Client: Which surface does this minibinder cover on its target, a DUF6941 family protein from Azospirillum?

Target: MVSSQPSQPRYAHTIFCDDVRYETSGKAIIIGVYSSDMFVSGDVPITLPRLLILCEVVSPIEDPVKRLKIRAFGPPLGQEEPEAEIPDIPLPIAPDGREFVASVVRVAIDLAPFTVHAEGFIEVTVETERETMRAGRLYIHFLPSPEVSQI

Starting binder: MEIGNFTVEIERIDEDRFTVYVYDKGEEEIRYLMHFYRDPEDGEVFLNQKFDFELPSFSMEMQYPVPKEEGELIQKLKEFIKNIKN

Folding the sequences together gives this model.
């Protein structure tokens, strides 16, 4: 009997940023990255030019993700739950001569413009053909208006 | 601390947030920068963001292989962070 190795778990993570550009080589330039917090000011609802939600889903090469949908939600987004989906993910291609045990699928939600309705977390989840994973979150803080205390 | 062939430095930002600096053993240049959250409700640790400084390419809907040691590193970091006292 062939002994099966346990699959490594799938995992996901998200980069929250203002923009992404690509060099001719295919290498990405990620602009305006937020680590865990965004600070905004203005009258609610606050409209910003853009928020790009870049999600990576990592899977074992022997258990590749076949389809996925990412979804963003939380008080800053109000009633909206924007999504992005890849319904049929091709099998991964292993590079020649290299040993790899996992692959990455990248997908994005592009909010342009980005309207903020409240403070709180924007949370990202990934739904695959098999499971739902938490993929990161961004807390949005409101800065106080400087003229609040004046007459 | 050391995990496999990596040297790691864990910086606790606050009760729920951890930044991990990852170096290949014996190297001075960073290999990964990872941000983890630990959910205060149930103690679940999840990877929030990861930057790979050796394999920096990124594209929409692209697949690429990930080295074997990355997954093991992330799993062990989640376990370690889960057990850090409040």
């Amino acid at each position: 009997m062939v002994s099966s190795q346990p699959s490594q778990p799938r995992y996901a993570h998200t980069i929250f940023c203002d923009d992404v550009r690509y060099e001719t080589s295919g290498k990405a330039i990620i602009i305006g990255v937020y680590s865990s917090d965004m600070f905004v000011s203005g009258d609610v609802p606050i409209t910003l030019p853009r928020l790009l939600i870049l999600c990576e889903v990592v899977s074992p090469i022997e258990d590749p993700v076949k389809r996925l949908k990412i979804r963003a939600f939380g008080p800053p987004l109000g009633q909206e739950e924007p999504e992005a989906e890849i319904p049929d993910i091709p099998l991964p291609i292993a590079p020649d001569g290299r040993e790899f045990v996992a692959s990455v699928v990248r997908v994005a939600i592009d909010l342009a413009p980005f309207t903020v309705h409240a403070e709180g977390f924007i949370e990202v989840t990934v739904e695959t053909e098999r499971e739902t994973m938490r993929a990161g979150r961004l807390y949005i803080h409101f800065l106080p208006s400087p003229e609040v205390s004046q007459i | 601390m050391e995990i496999g062939n990596f040297t790691v430095e864990i910086e606790r930002i606050d009760e729920d947030r951890f930044t991990v600096y990852v170096y290949d053993k014996g190297e001075e240049e960073i290999r990964y920068l990872m941000h983890f959250y630990r959910d205060p409700e149930d103690g679940e640790v999840f990877l929030n963001q990861k930057f790979d400084f050796e394999l920096p390419s990124f594209s929409m809907e692209m697949q690429y292989p990930v080295p074997k040691e990355e997954g093991e590193l992330i799993q062990k970091l989640k376990e370690f962070i889960k057990n850090i006292k409040n």

Consultant: Mostly strands and the loops beside them. One binder strand runs along target T14, near R134 and R137, and another pairs with the target strand carrying A102 and V104. Every structure and outcome here is computed, with no experiment behind it. Each round is compared with the template, the best design so far.

Client: Would F46Q be a step backward for this binder?

Consultant: Yes, predicted binding worsens. Binder F46, on a strand, rests against target R134, G136 and R137, whereas the glutamine variant has no reliable placement. The inference is that this spot prefers a nonpolar side chain, which can lie along the hydrocarbon stems of the arginines.

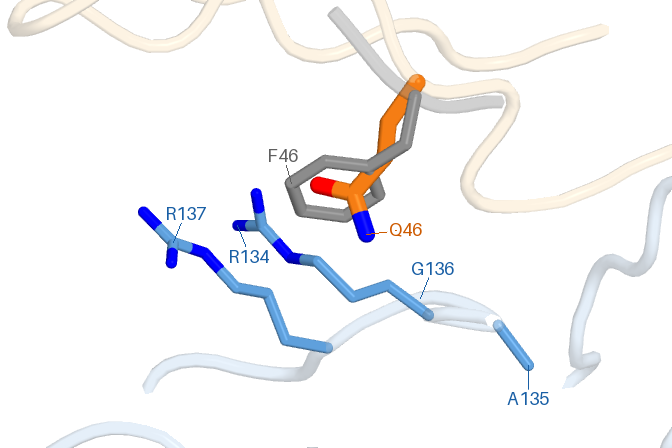
F46Q beside target R134, G136 and R137, with the old side chain gray, the new one orange and target residues blue. Here and below, any dashes link polar atoms that lie close in one sampled model; a bond that most other predictions lack is treated as absent in the text.

Client: Tighter or looser binding after L47F with S59L?

Consultant: Looser, by prediction. The binder's strand residue L47 sits against target Y11 and H13, while loop residue S59 only grazes target Y22 and R106. Both substitutions add bulk, but the complex becomes too uncertain to show whether either crowds the interface.

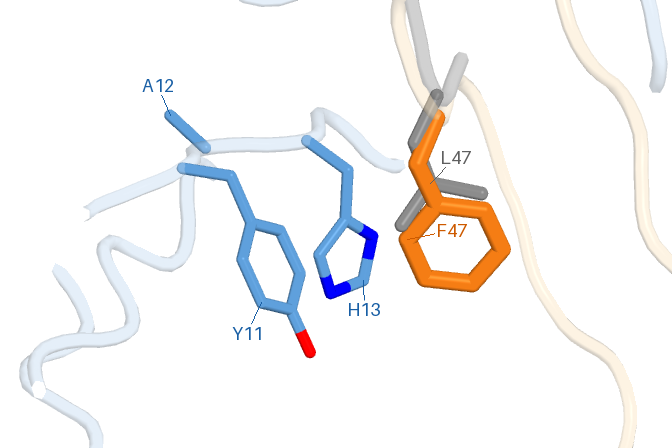
L47F with target Y11, A12 and H13.

Client: Is P65F bad news for binding?

Consultant: No, good news: predicted binding rises sharply. In the binder strand, P65 touches target P95 and F100. Phenylalanine reaches across target I61, P92, I93, A94, P95, V101 and S103, and binder Y64 now leans on target E56. A broad ring probably suits this largely nonpolar pocket, and removing proline may also ease the strand's geometry. P65F enters the template.

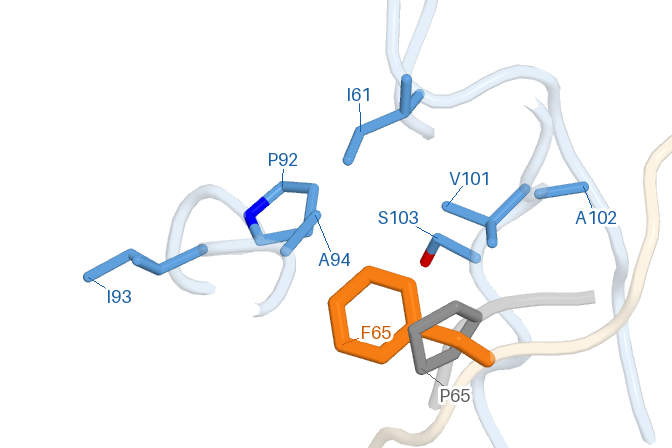
P65F among target I61, P92, I93, A94, V101 and S103.

Client: Would K50N with Y64F set the binder back?

Consultant: Yes, predicted binding worsens greatly. Binder K50 lies against target H13 and hydrogen-bonds to it through the backbone. On the other contacting strand, binder Y64 hydrogen-bonds to target E56 and pairs with V104. Phenylalanine lacks tyrosine's hydroxyl and asparagine is shorter than lysine, but with no dependable model of the complex, neither can be singled out.

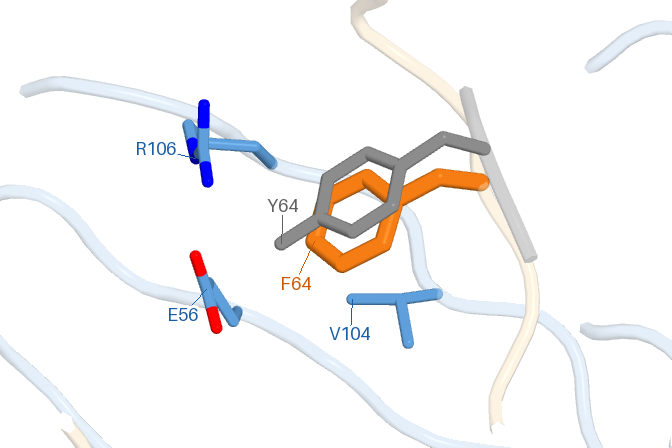
Y64F near target E56, V104 and R106.

Client: Tighter or looser after D39E and F46V?

Consultant: Tighter, the predictions say. Binder D39, on a strand, forms a salt bridge with target R134. The longer glutamate lies against R134 and bridges to R137, though it also nears the like-charged target E123. Binder V46 keeps only the R134 contact, while binder Y37 picks up target G136. Valine stays nonpolar, unlike the earlier glutamine, so a ring seems optional here. The credit is shared, and both join the template.

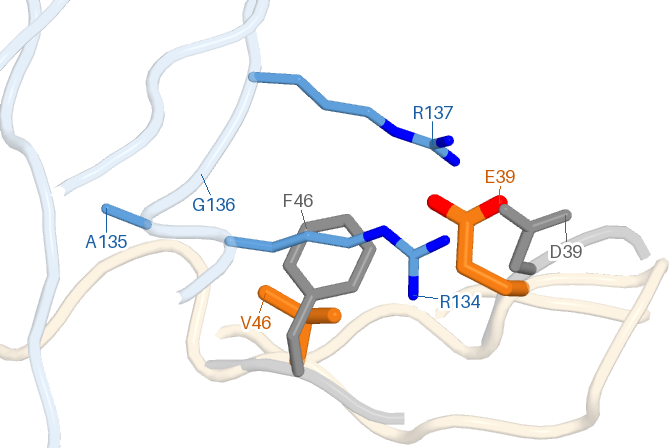
F46V and D39E beside target R134, A135, G136 and R137.

Client: Does Y64L spell trouble?

Consultant: Yes, predicted binding suffers. Leucine keeps the backbone pairing with target V104 and touches R106, but gives up tyrosine's hydrogen bond and contact with target E56. Binder F58, M60 and M62 lose contacts too. Tyrosine's reach and polar tip probably matter here.

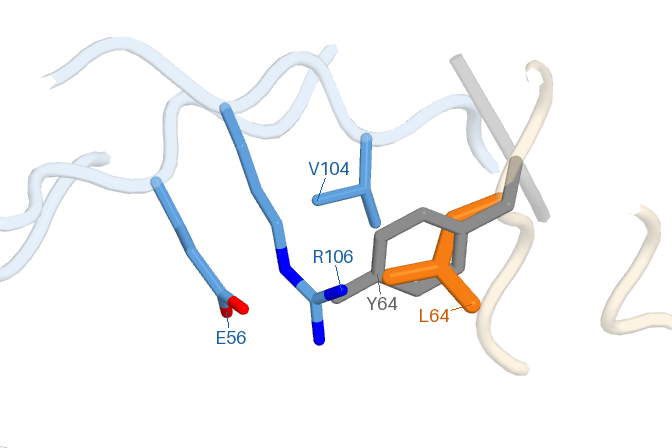
Y64L with target E56, V104 and R106.

Client: Would Q63V with E72T be a step backward?

Consultant: Yes, the modelled binding weakens. The binder's strand residue Q63 hydrogen-bonds to the backbone of target P90 and rests on V105; valine merely brushes them. In the binder helix, E72 has a backbone hydrogen bond to target Q8, which threonine hardly reaches. Either loss could be responsible.

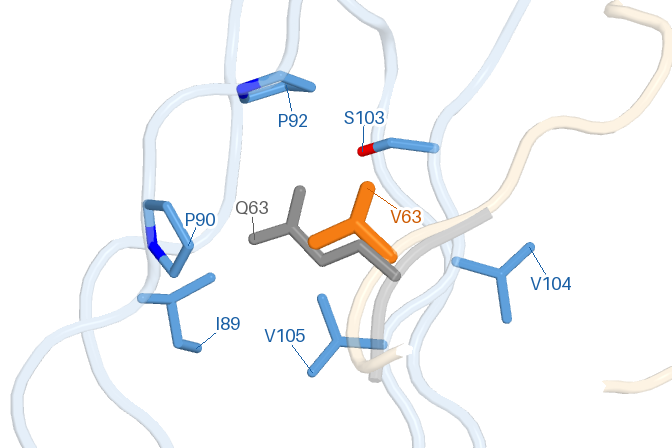
Q63V near target I89, P90, P92 and V105.

Client: Tighter or looser with Q63E and Y64E?

Consultant: Looser, as computed. Binder E64 gains a salt bridge with target R106 but abandons E56, and E63 finds no lasting contact. Binder M62 also loses its backbone pairing with R106. Glutamate cannot donate a hydrogen bond as glutamine and tyrosine can, and the new charge pair apparently fails to compensate.

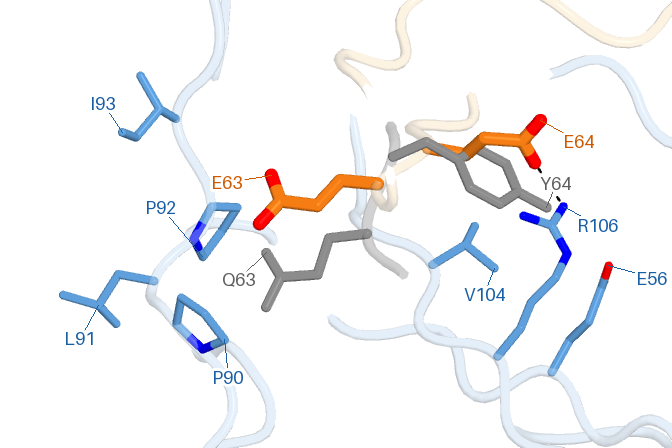
Y64E and Q63E with target E56, P90, V104 and R106.

Client: Is Q63N alone bad news?

Consultant: Yes, predicted binding suffers badly. Asparagine keeps the amide but is a carbon shorter, and the hydrogen bond to target P90 disappears. Binder M62, Y64 and V66 also lose contacts, with target R106, E56 and V104 respectively. Taken with valine and glutamate, this suggests the position needs both length and a hydrogen-bond donor.

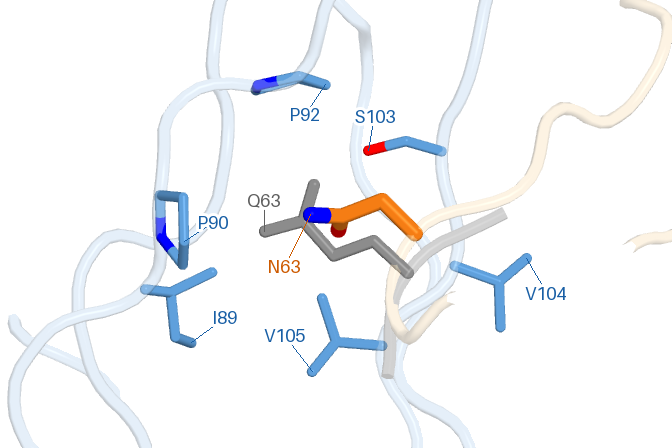
Q63N near target P90, P92, S103 and V104.

Client: Would F65L with E72L be a step back?

Consultant: Yes, predicted binding drops. Leucine at binder position 65 still touches target P95, V101 and S103, but no longer I61, P92, I93 or A94. It probably underfills the pocket, although binder L72 also lets go of target Q8, so the blame cannot be divided.

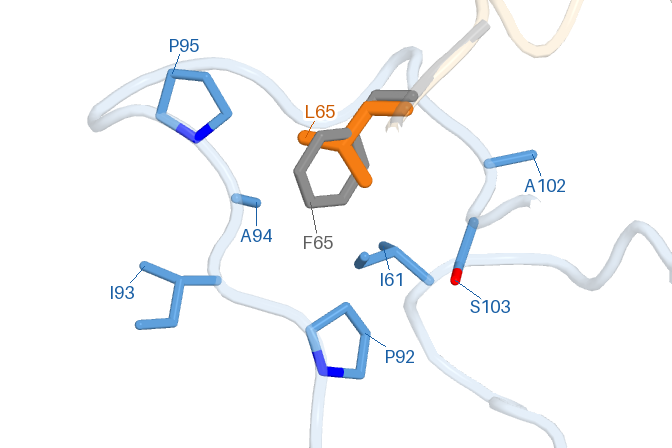
F65L among target I61, P92, I93, A94 and P95.

Client: Tighter or looser after H35K?

Consultant: Neither, really, in the predictions. The binder's strand residue H35 scarcely meets target S35, and lysine hydrogen-bonds to it. Meanwhile binder K68 loses its salt bridge to target E62 and its contact with V101, perhaps cancelling the gain. The template keeps histidine.

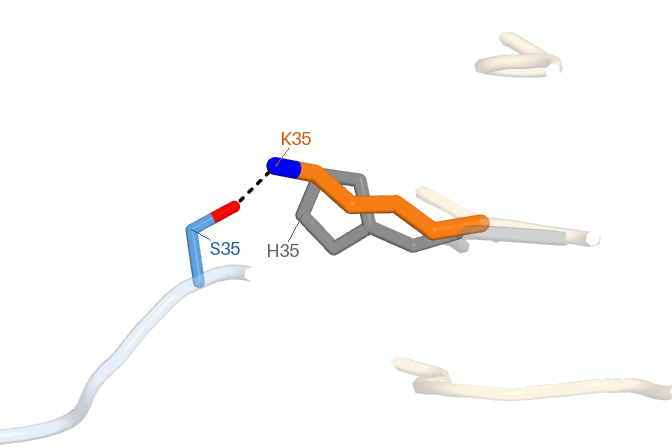
H35K beside target S35.

Client: Are N48T and E72S bad news together?

Consultant: Yes, predicted binding falls steeply, and no trustworthy arrangement emerges. Binder N48 pairs its backbone with target T14, rests on G136 and hydrogen-bonds to the backbone of R137. Shorter, branched threonine may not manage all that, but binder E72's contact with target Q8 is also at stake.

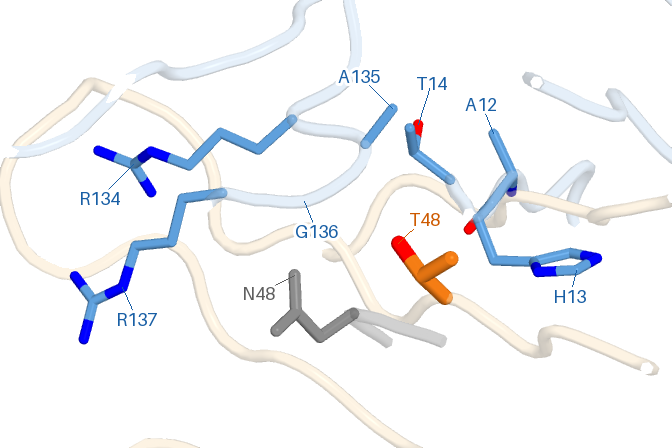
N48T laid onto the template's pose, with target H13, T14, G136 and R137.

Client: Would E44D with V66T be a step backward?

Consultant: No, more like standing still for predicted binding. Both are binder strand positions. D44 preserves the salt bridge to target R134, though it no longer nestles against it. T66, shaped much like valine, keeps the backbone pairing with target A102 and the contact with V104, losing only some packing on A102. Neither is carried forward.

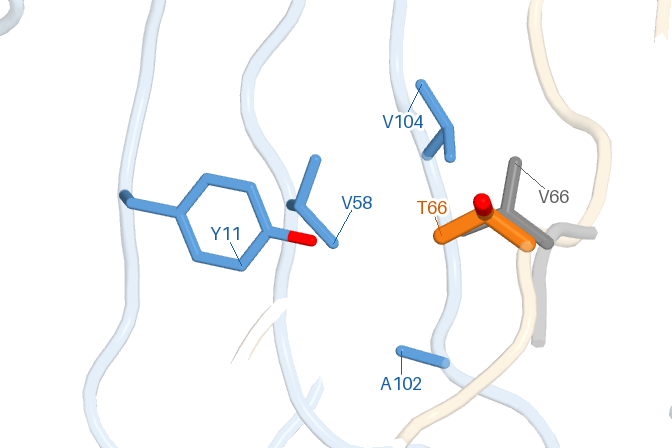
V66T with target Y11, V58, A102 and V104.

Client: Tighter or looser after M60N?

Consultant: Predicted binding is about the same. In the binder loop, M60 lies on target Y22 and G26, which asparagine only skims. Binder F58 and K68 shed contacts as well, and the contacts do not explain why this costs so little. The template is unchanged.

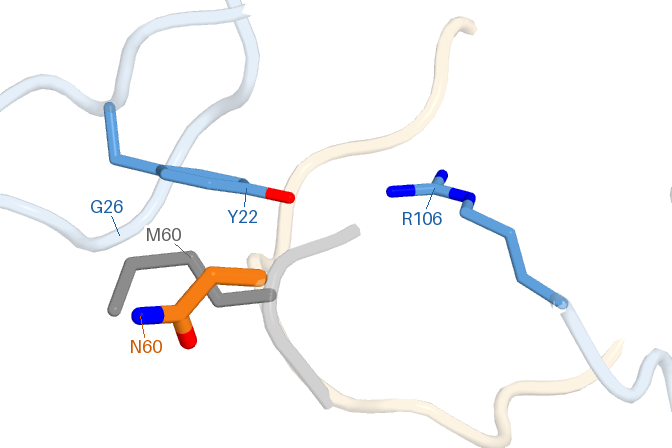
M60N near target Y22, G26 and R106.

Client: Is M60N combined with E61P bad news?

Consultant: No, good news: predicted binding rises. Binder N60 leaves the target, and P61 takes over the contact with target Y22 and G26. It also makes a backbone hydrogen bond to target R106, which E61 hardly touched. Binder M62 and Y64 engage R106 more, though F58 loses it and D42 loses its salt bridge to target R134. Since M60N alone is neutral, proline probably makes the difference, perhaps by stiffening the loop. Both enter the template.

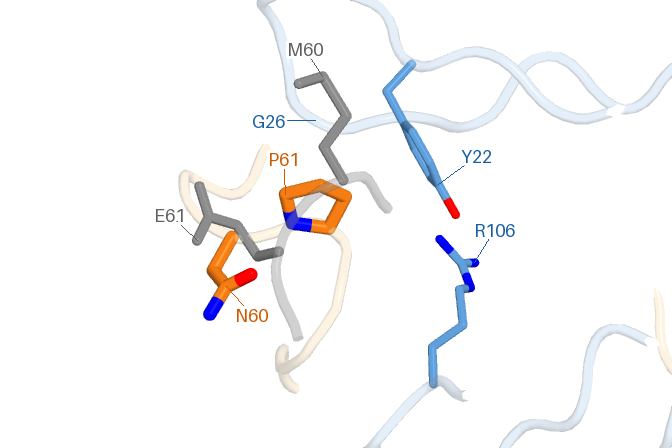
E61P and M60N with target Y22, G26 and R106.

Client: Would Y37F with L55V be a step backward?

Consultant: Yes, a large one in predicted binding. On its strand, binder Y37 lies over target G136 and R137, whereas phenylalanine touches R134 and R137. In the binder loop, L55 has a backbone hydrogen bond to target K27 that valine loses, and binder G71 loses one to target Y11. The missing hydroxyl or valine's branching could be the cause.

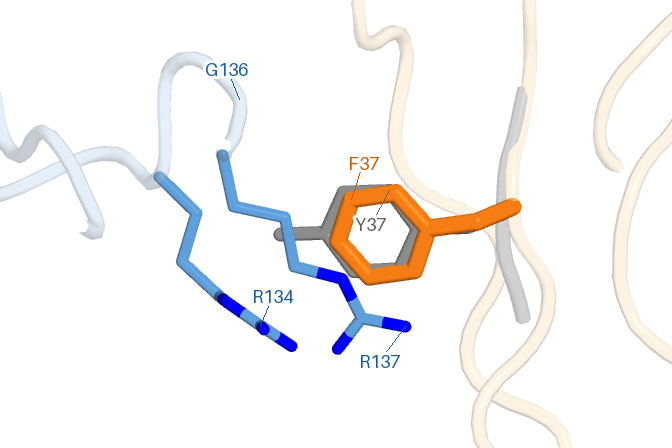
Y37F beside target R134, G136 and R137.

Client: Tighter or looser after N48E?

Consultant: Looser, by prediction. Glutamate keeps the contacts with target T14 and G136, but trades the hydrogen bond to R137's backbone for a salt bridge with its side chain. Binder E39 loses its own bridge to R137, so the acids may be competing, and binder Y37 comes off G136. Like threonine, glutamate may simply be a poor stand-in for asparagine's amide.

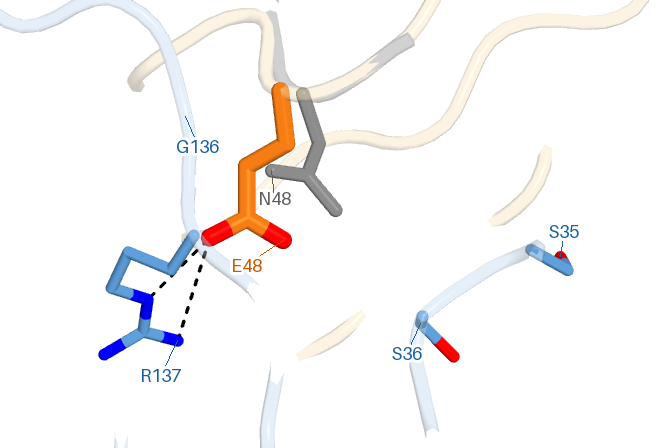
N48E with target S35, S36, G136 and R137.

Client: Which design comes out best overall?

Consultant: The one carrying D39E, F46V, M60N, E61P and P65F. It has a confidently modelled interface and is predicted to bind far better than the start.

Final binder: MEIGNFTVEIERIDEDRFTVYVYDKGEEEIRYLMHFYREPEDGEVVLNQKFDFELPSFSNPMQYFVPKEEGELIQKLKEFIKNIKN

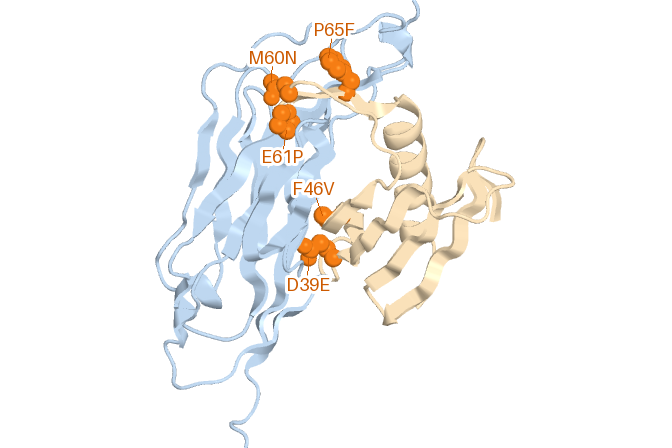
The whole final complex, with the target pale blue, the binder pale orange and side chains that differ from the start as orange spheres.

Client: So what does this target want from a binder?

Consultant: The predictions favor backbone pairing along target T14 and along A102, V104 and R106, supported by well-fitted side chains. Binder position 65 wants a large aromatic ring in the pocket by target I61 and P92 to P95. Position 64 favors tyrosine, reaching target E56 and R106, and position 63 glutamine, long enough to bond to target P90. Position 48 favors asparagine against the backbone of target R137.

Around target R134 and R137, the favored binder combination is glutamate at 39, a nonpolar residue at 46 and an acid at 44. Proline suits binder position 61, over target Y22 and G26, while 35 and 60 look tolerant.

The predictions argue against shortening 63, replacing the rings at 64 and 65 with leucine, putting glutamine at 46, or adding a salt bridge at 48 or 64 at the expense of an existing hydrogen bond. Binder Y37, L47, K50, L55, S59 and E72 are safest kept, though each is tested only alongside another substitution.